# Designing a nanobody against a Bacillota eL8/eL30/eS12/Gadd45 domain protein

A phenylalanine on the target's first helix offers a broad, nonpolar ring to a binding partner, with charged side chains around the edges of the site. The target is a ribosomal protein eL8/eL30/eS12/Gadd45 domain-containing protein from Bacillota, and the binder is a 122-residue nanobody. All structures and changes in binding here come from computation, not experiment.

Target sequence: MNRLQTFLGFAAKAGALVAGAAAVEAGIKKRQIKLVICAADLSPKTIKNFNLLCSKNRIAFYCYGAISELGRWIGNPGRGVIGITSQRFADEIGSLFNDGGEHH

Starting nanobody: QVQLVESGGGLVQAGASLRLSCAASGSITNPDLSPYGWYRQAPGKQRELVAAILASVDIANYADSVKGRFTISRDRAKNMVYLQMNSLKPEDTAVYYCNFGYRLNGELQDSWGQGTQVTVSS

Modelled complex:
Amino acid sequence: MNRLQTFLGFAAKAGALVAGAAAVEAGIKKRQIKLVICAADLSPKTIKNFNLLCSKNRIAFYCYGAISELGRWIGNPGRGVIGITSQRFADEIGSLFNDGGEHH
Amino acid sequence: QVQLVESGGGLVQAGASLRLSCAASGSITNPDLSPYGWYRQAPGKQRELVAAILASVDIANYADSVKGRFTISRDRAKNMVYLQMNSLKPEDTAVYYCNFGYRLNGELQDSWGQGTQVTVSS
Repeated sequence: MNRLQTFLGFAAKAGALVAGAAAVEAGIKKRQIKLVICAADLSPKTIKNFNLLCSKNRIAFYCYGAISELGRWIGNPGRGVIGITSQRFADEIGSLFNDGGEHH
Repeated sequence: QVQLVESGGGLVQAGASLRLSCAASGSITNPDLSPYGWYRQAPGKQRELVAAILASVDIANYADSVKGRFTISRDRAKNMVYLQMNSLKPEDTAVYYCNFGYRLNGELQDSWGQGTQVTVSS
């Protein structure tokens, strides 16, 4: 089990994320989203749309994992788009993707 | 610098319960998102996470293999972390380690205890 899985689980239980393309898009428009993860097995169109939306709104964007993995980790099966709403969780999760000293 | 000492391991029959304790001491700096964890390692296997709990709040996460049987908890006043293990199975046999994971100058650090043996016989 890796730290990303653990912290996504924590974020879900803390009410610090939303899941699903519609919910994440709405959260971005309300400026509630601090970081987005898209499953790598989503359609290229969906991944591209969220990449562009995040870029326009200065939101960190990562493409990682499979829908089945991410949905299981957060306790919301079938959801491939995750938006982190807490800055503290977003900072920790983002560092797991970007930090050269913290590869997983 | 955090020191961790586990206790409460032993030999039990399948279906029994055990409660593991982890005493934390030293200079503990606890940002909200620094978790305590219980890990286990069976012979010939890699160490695996069993349960984790955030240092500041009672938000916990569990490995699928132990959900519904194990409960992680804290006593913040005493700096104790517990693992209540119910309905024990032979496959739960392992050395159990307490862990505290934190960041120091942006780098992930881990403090580990020396472990406590849990053996579950059929």

Residues are numbered sequentially along each chain, not by an antibody scheme. The phenylalanine is target F10, which the starting binder contacts through P35 in CDR1 and L54, I59 and N61 in CDR2. Nearby, binder D32, D64, R103 and D110 form salt bridges with target R88, R72, E92 and R3, respectively. Every mutation is in the binder and is made on the running best, initially the starting nanobody.

## I53→T

I53, in CDR2, only grazes target F10. As a result of I53→T, predicted affinity decreases sharply. The mutant has no reliable docked position. So light a contact hardly explains this, but a smaller, polar side chain may support the loop less well.

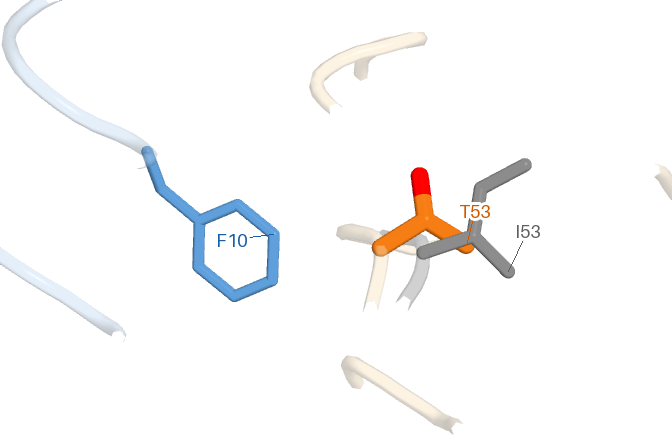
I53→T near target F10, overlaid on the earlier pose, with the old side chain gray, the new one orange and target residues blue. Only one of the repeated predictions is pictured each time, with dashes for its possible hydrogen bonds; a bond that most other predictions lack is treated as absent in the text.

## G101→Y

G101, in CDR3, just brushes target R3. The G101→Y variant is predicted to be a much weaker binder than the running best. No convincing complex emerges, perhaps because the interface as it stands cannot accommodate a large ring here.

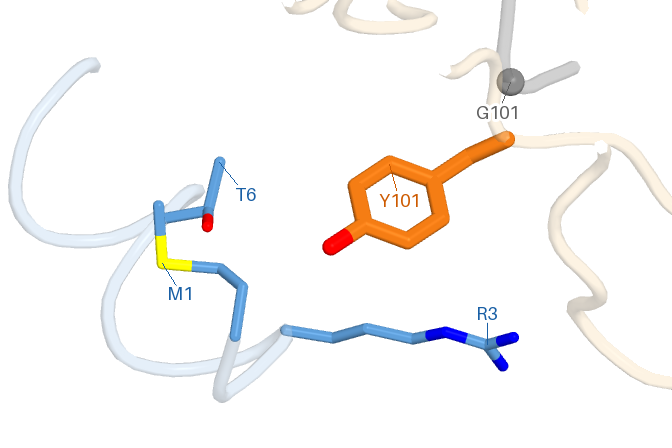
G101→Y with target M1, R3 and T6.

## I53→R, L54→W and L108→T

In CDR2, I53 grazes target F10 and L54 rests against it, while L108 in CDR3 lies against target R3. Compared with the running best, these mutations produce far looser predicted binding. The binder's placement becomes uncertain. Added charge, added bulk or lost nonpolar surface could each be responsible.

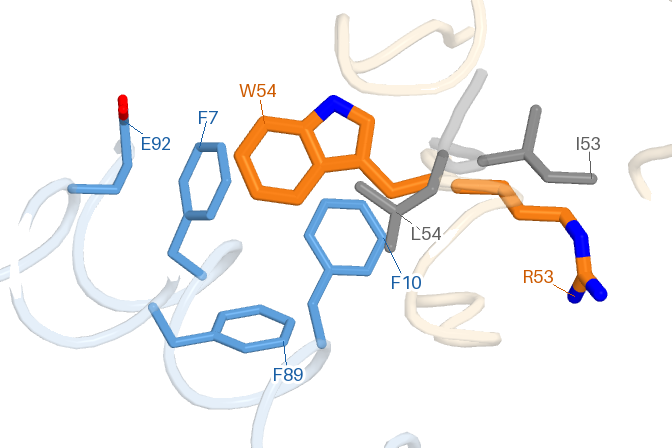
L54→W and I53→R, overlaid on the earlier pose, with target F7, F10, F89 and E92.

## L33→N, P35→F and G106→Y

In CDR1, L33 packs against target R88 and F89, and P35 against F7 and F10. G106, in CDR3, skims target D99. With these three mutations, predicted affinity increases greatly, and the mutant becomes the running best.

N33 lies against target F7, R88 and E92 and hydrogen-bonds to the R88 backbone. F35 keeps the F7 and F10 contacts and reaches R3, while Y106 still only skims D99. Elsewhere, binder L54 gains target F89, framework residue L49 forms a backbone-to-backbone hydrogen bond with M1, and N61 bonds to the Q5 backbone. A polar anchor beside a larger aromatic cluster plausibly seats the binder better, though this mutant cannot divide the credit.

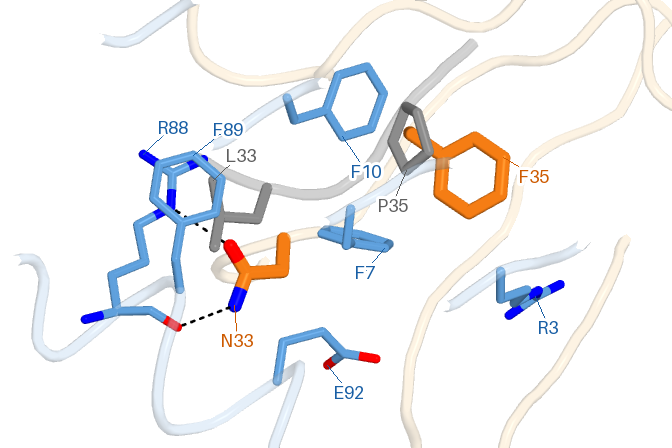
L33→N and P35→F with target R3, F7, F10, R88, F89 and E92.

## D32→G

In the new running best, CDR1 residue D32 makes only glancing contact with target R88. The D32→G variant is modelled as a much weaker binder, and it lacks a dependable pose. The contacts do not explain this, although glycine could make the loop more flexible.

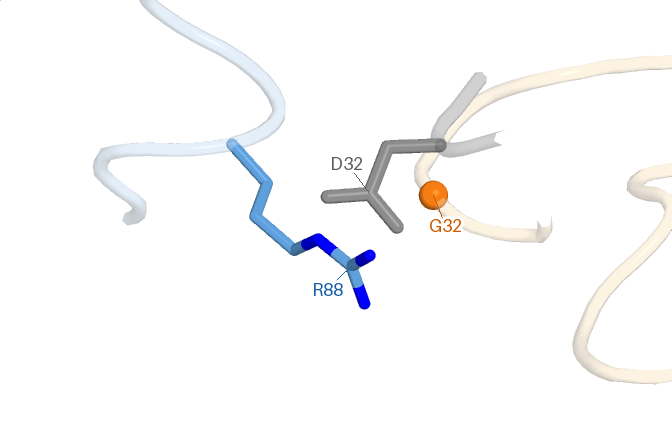
D32→G with target R88.

## F35→G, L54→V and L108→E

F35 covers target R3, F7 and F10, L54 touches F10 and F89, and L108 touches R3 and L96. Together the mutations produce far looser computed binding than the running best. The mutant cannot be placed with confidence. All three remove nonpolar surface, which probably leaves the target's rings poorly covered.

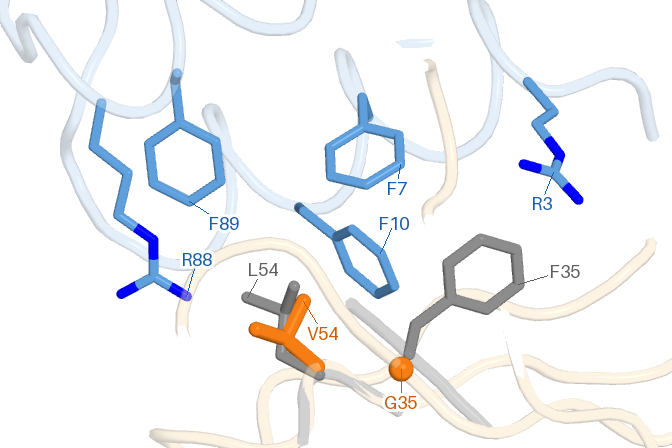
L54→V and F35→G, overlaid on the earlier pose, with target R3, F7, F10, R88 and F89.

## N61→R

N61 sits against target M1, G9 and F10 and hydrogen-bonds to the backbone of Q5 and T6. As a result of N61→R, predicted affinity falls steeply. No clear binding mode remains. A long, charged arginine is probably a poor substitute for a short amide held so close to the helix.

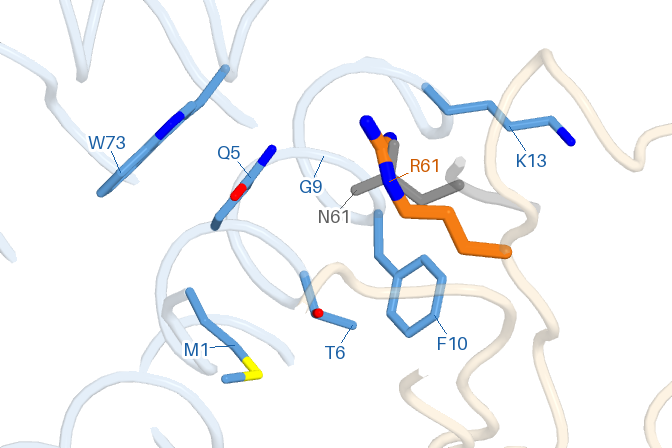
N61→R with target M1, Q5, T6, G9, F10 and K13.

## G101→Y alongside N33, F35 and Y106

G101 still only brushes target R3. In this background, the G101→Y variant is predicted to be a stronger binder than the running best, and it takes that place.

Y101 packs against target R3, F7 and E92 and hydrogen-bonds to E92. Binder F35 trades R3 for T6, and L108 loses its packing against R3. Tyrosine suits this mixed surface, with a ring for F7 and a hydroxyl for the carboxylate. The same mutation was strongly disfavored in the starting nanobody, so the intervening mutations apparently create a setting that can use it.

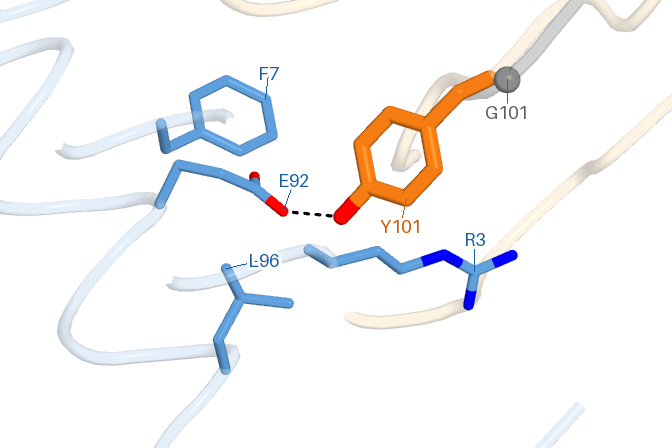
G101→Y with target R3, F7, E92 and L96.

## Y102→R

Y102, in CDR3, has no persistent contact with the target. Compared with the running best, Y102→R produces much looser predicted binding. R102 makes no lasting contact either, but the interface shifts. Binder N33 swaps its hydrogen bond to the target's R88 backbone for one to E92, and L49 loses its hold on M1, which Y39 now touches. The effect seems indirect, perhaps through the shape of CDR3.

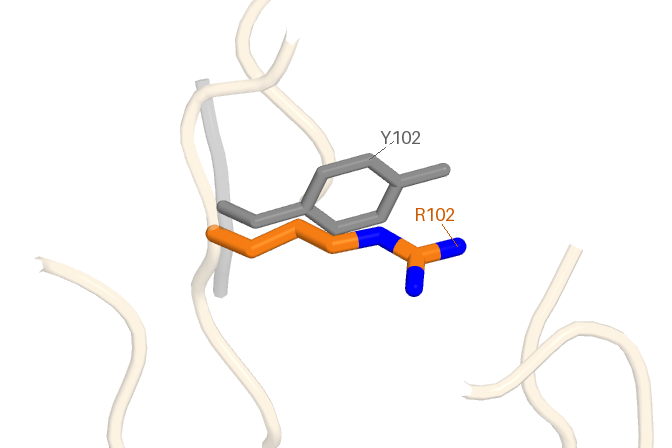
Y102→R, with no target residue close enough to be drawn.

## F35→M, A60→T and L108→R

F35 packs against target T6, F7 and F10, A60 in CDR2 makes a backbone hydrogen bond to K13, and L108 now only grazes R3. With these mutations, computed affinity decreases greatly.

M35 touches target R3, F7 and F10, and T60 keeps the backbone bond, but R108 puts a positive charge near R3. Binder N99 gains a hydrogen bond to R3, while N33 loses F7, A52 loses F10 and N61 loses its bond to Q5. Charge repulsion and the missing ring may both contribute.

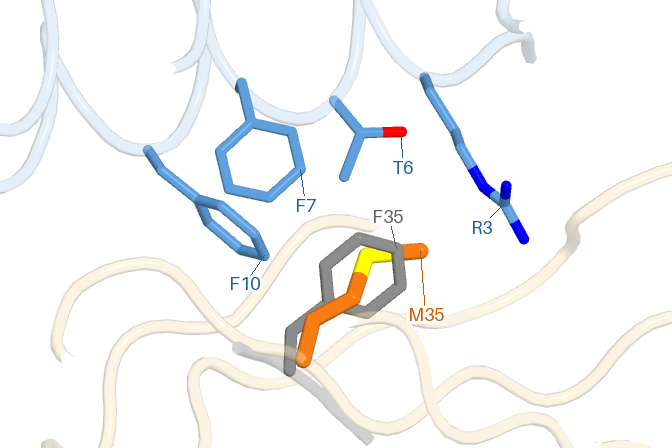
F35→M with target R3, T6, F7 and F10.

## D32→G, A60→T and L108→R

D32 and L108 lightly touch target R88 and R3, respectively, and A60 bonds to K13 through the backbone. This variant is predicted to be a far weaker binder than the running best.

G32 and T60 keep the old contacts, while R108 has no stable partner. Binder Y101 loses its packing and hydrogen bond with target E92, and N33 loses F7. This mutant shares A60→T and L108→R with the previous one, casting suspicion on that pair without separating them.

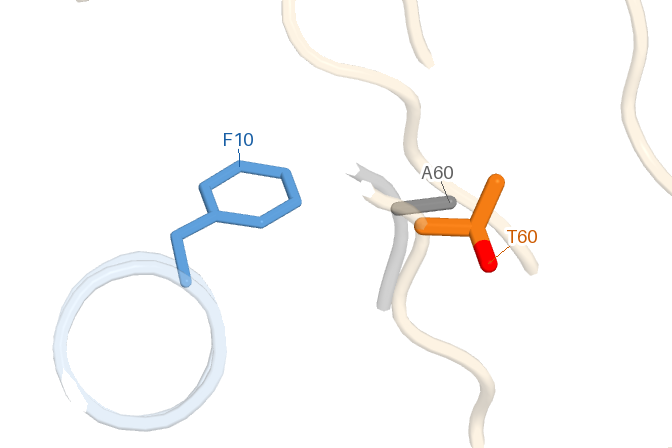
A60→T with target F10.

## N33→F, S56→E and N61→Q

N33 touches target F7, R88 and E92 and bonds to the R88 backbone. S56, in CDR2, skims R88, and N61 bonds to the Q5 and T6 backbone. These mutations produce far looser modelled binding than the running best.

E56 gains a salt bridge with target R88, but F33, lying against F7, F89 and E92, cannot make the asparagine's hydrogen bond. Q61 keeps the bond to T6 and loses that to Q5. Binder L49 comes away from M1 and T6, while Y39 and W112 pick up M1. The new charge pair apparently cannot make up for the lost backbone anchors.

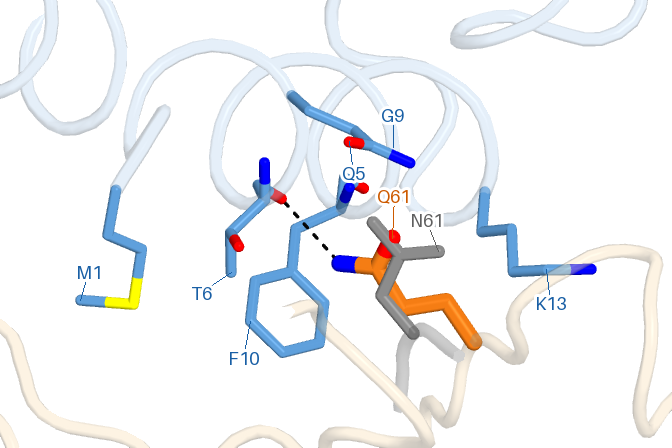
N61→Q with target M1, Q5, T6, G9, F10 and K13.

## I53→L, N61→D and R103→K

I53 grazes target F10, and N61 holds the Q5 and T6 backbone. R103, in CDR3, touches S95 and forms salt bridges with E92 and D99. As a result of these mutations, predicted affinity drops heavily.

No trustworthy pose is found. Each swap looks conservative, but aspartate cannot donate hydrogen bonds as asparagine does, lysine spans acidic partners less readily than arginine, and leucine branches differently from isoleucine. Any of these could matter.

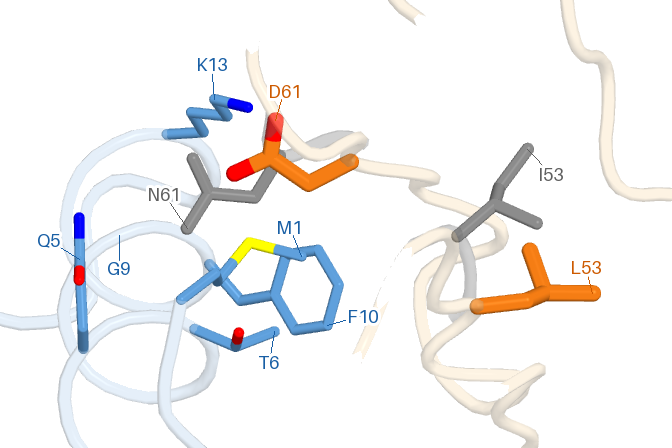
N61→D and I53→L with target M1, Q5, T6, G9, F10 and K13.

## N33→L

N33 nestles among target F7, R88 and E92, bonded to the R88 backbone. The N33→L variant, which restores the starting residue, is predicted to be a weaker binder than the running best.

L33 packs against target F7, R88 and F89 without the hydrogen bond. Binder Y101 also loses its packing on E92, and R103 on S95. Tested alone, this reversal suggests that the polar anchor is worth more here than extra hydrophobic contact.

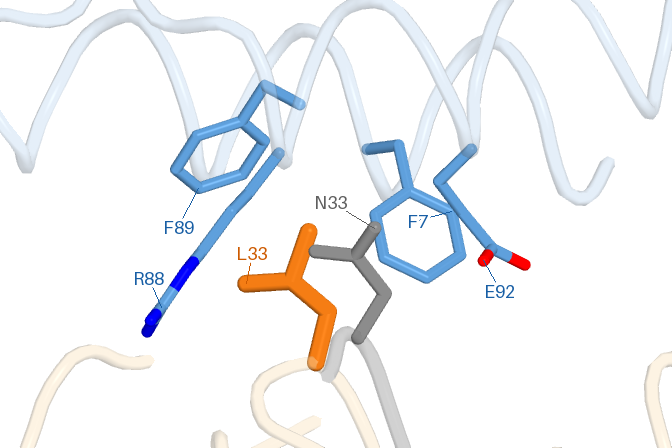
N33→L with target F7, R88, F89 and E92.

## E107→V

E107, in CDR3, has no regular partner on the target. Compared with the running best, E107→V produces roughly equivalent predicted binding, and it is not kept. V107 also stays clear of the target, so the charge here probably matters little to the interface.

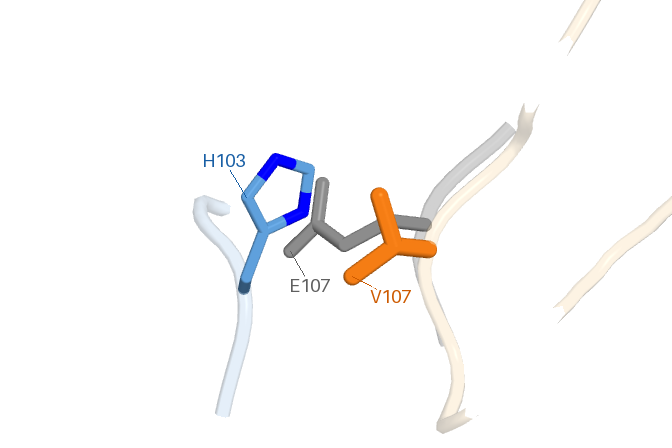
E107→V with target H103.

## D32→G alongside Y101

D32 still just reaches target R88. With D32→G in this background, predicted affinity holds about level, and the running best is unchanged. G32 has no lasting contact, and binder N61 loses its packing against target G9. The mutation was very costly before Y101 arrived, so the tyrosine may steady the complex enough to make D32 dispensable.

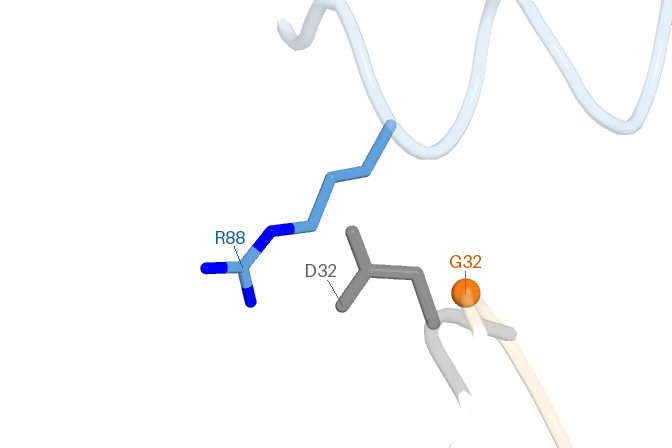
D32→G with target R88.

## L108→R

L108 lies at the rim of the interface, grazing target R3. The L108→R variant is computed to be a much weaker binder than the running best.

R108 finds no steady partner. Binder F35 and N99 gain contacts with target R3, but N33 loses F7 and E92, and A52 loses F10. A positive charge near R3 may unsettle the wider interface. This mutation alone could account for the losses in both earlier mutants that carry it, leaving the effect of A60→T unknown.

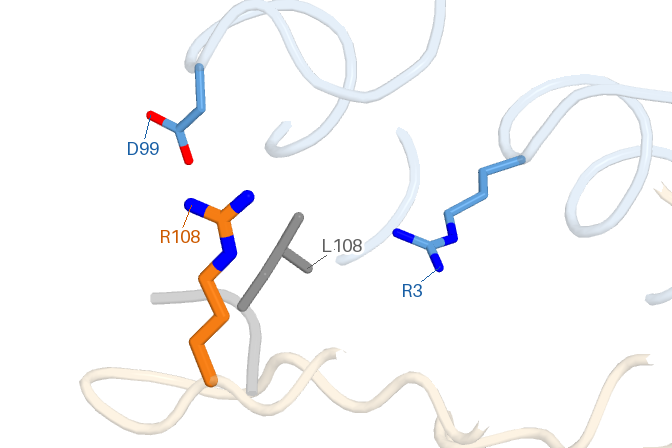
L108→R with target R3 and D99.

## N33→L, F35→M and Y102→R

N33 bonds to the target's R88 backbone, F35 covers T6, F7 and F10, and Y102 has no sustained contact. Together these mutations produce looser predicted binding than the running best.

L33 touches only target R88 and F89, M35 keeps F7 and F10, and R102 remains unengaged. Binder L49 loses its backbone bond to M1, N61 its packing on M1, and A52 its packing on F10. Lost anchors fit the decline, but the contacts do not explain why it is milder than with Y102→R alone.

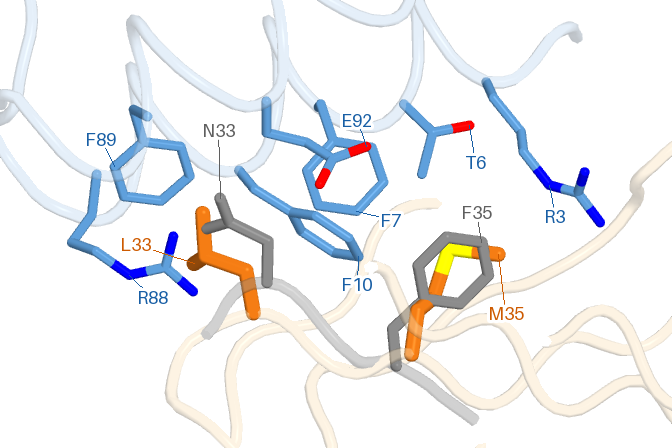
N33→L and F35→M with target R3, T6, F7, F10, R88, F89 and E92.

## F35→M, A52→L and L54→F

All three residues pack against target F10, with F35 also touching T6 and F7, and L54 touching F89. As a result of these mutations, predicted affinity decreases steeply. The mutant has no well-defined pose. Larger side chains at CDR2 positions 52 and 54 may crowd F10, though neither is tested alone.

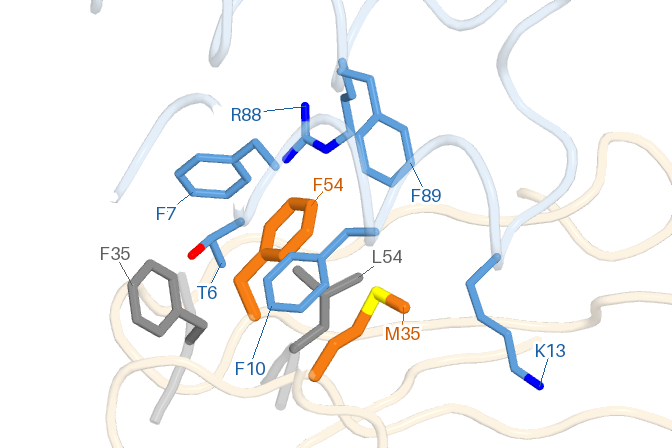
L54→F and F35→M with target T6, F7, F10, K13, R88 and F89.

## The final design and what the target wants

The overall best carries L33→N, P35→F, G106→Y and G101→Y. It has a confidently modelled interface and is predicted to bind far better than the starting nanobody.

Final sequence: QVQLVESGGGLVQAGASLRLSCAASGSITNPDNSFYGWYRQAPGKQRELVAAILASVDIANYADSVKGRFTISRDRAKNMVYLQMNSLKPEDTAVYYCNFYYRLNYELQDSWGQGTQVTVSS

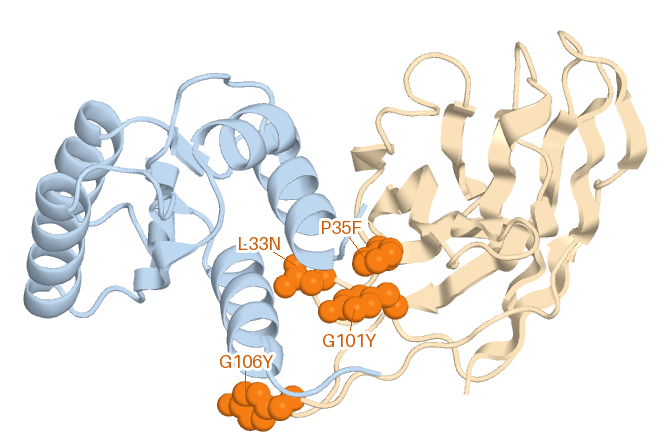
The whole final complex, with the target pale blue, the binder pale orange and side chains that differ from the start as orange spheres.

The predictions favor a close-fitting nonpolar cover for target F7, F10 and F89. The binder supplies it with an aromatic ring at 35, a small residue at 52 and aliphatic side chains at 54 and 59. Tyrosine at 101 extends the cover and bonds to target E92, but helps only with the other three mutations already present.

Around this core, the predictions favor short amides that reach the target's backbone: binder N33 for R88, and N61 for Q5 and T6. Binder L49 and A60 add backbone bonds to target M1 and K13. Complementary charges line the edge, with binder R103 facing E92 and D99, D110 facing R3, and D64 facing R72.

The predictions argue against arginine at binder positions 61, 102 and 108, leucine at 33 and threonine at 53. Resizing the side chains around target F10 at 52 and 54 also looks risky, although that evidence comes only from combined mutations. Positions 32 and 107 each tolerate the substitution tried in the final background, but such tolerance can depend on the rest of the binder.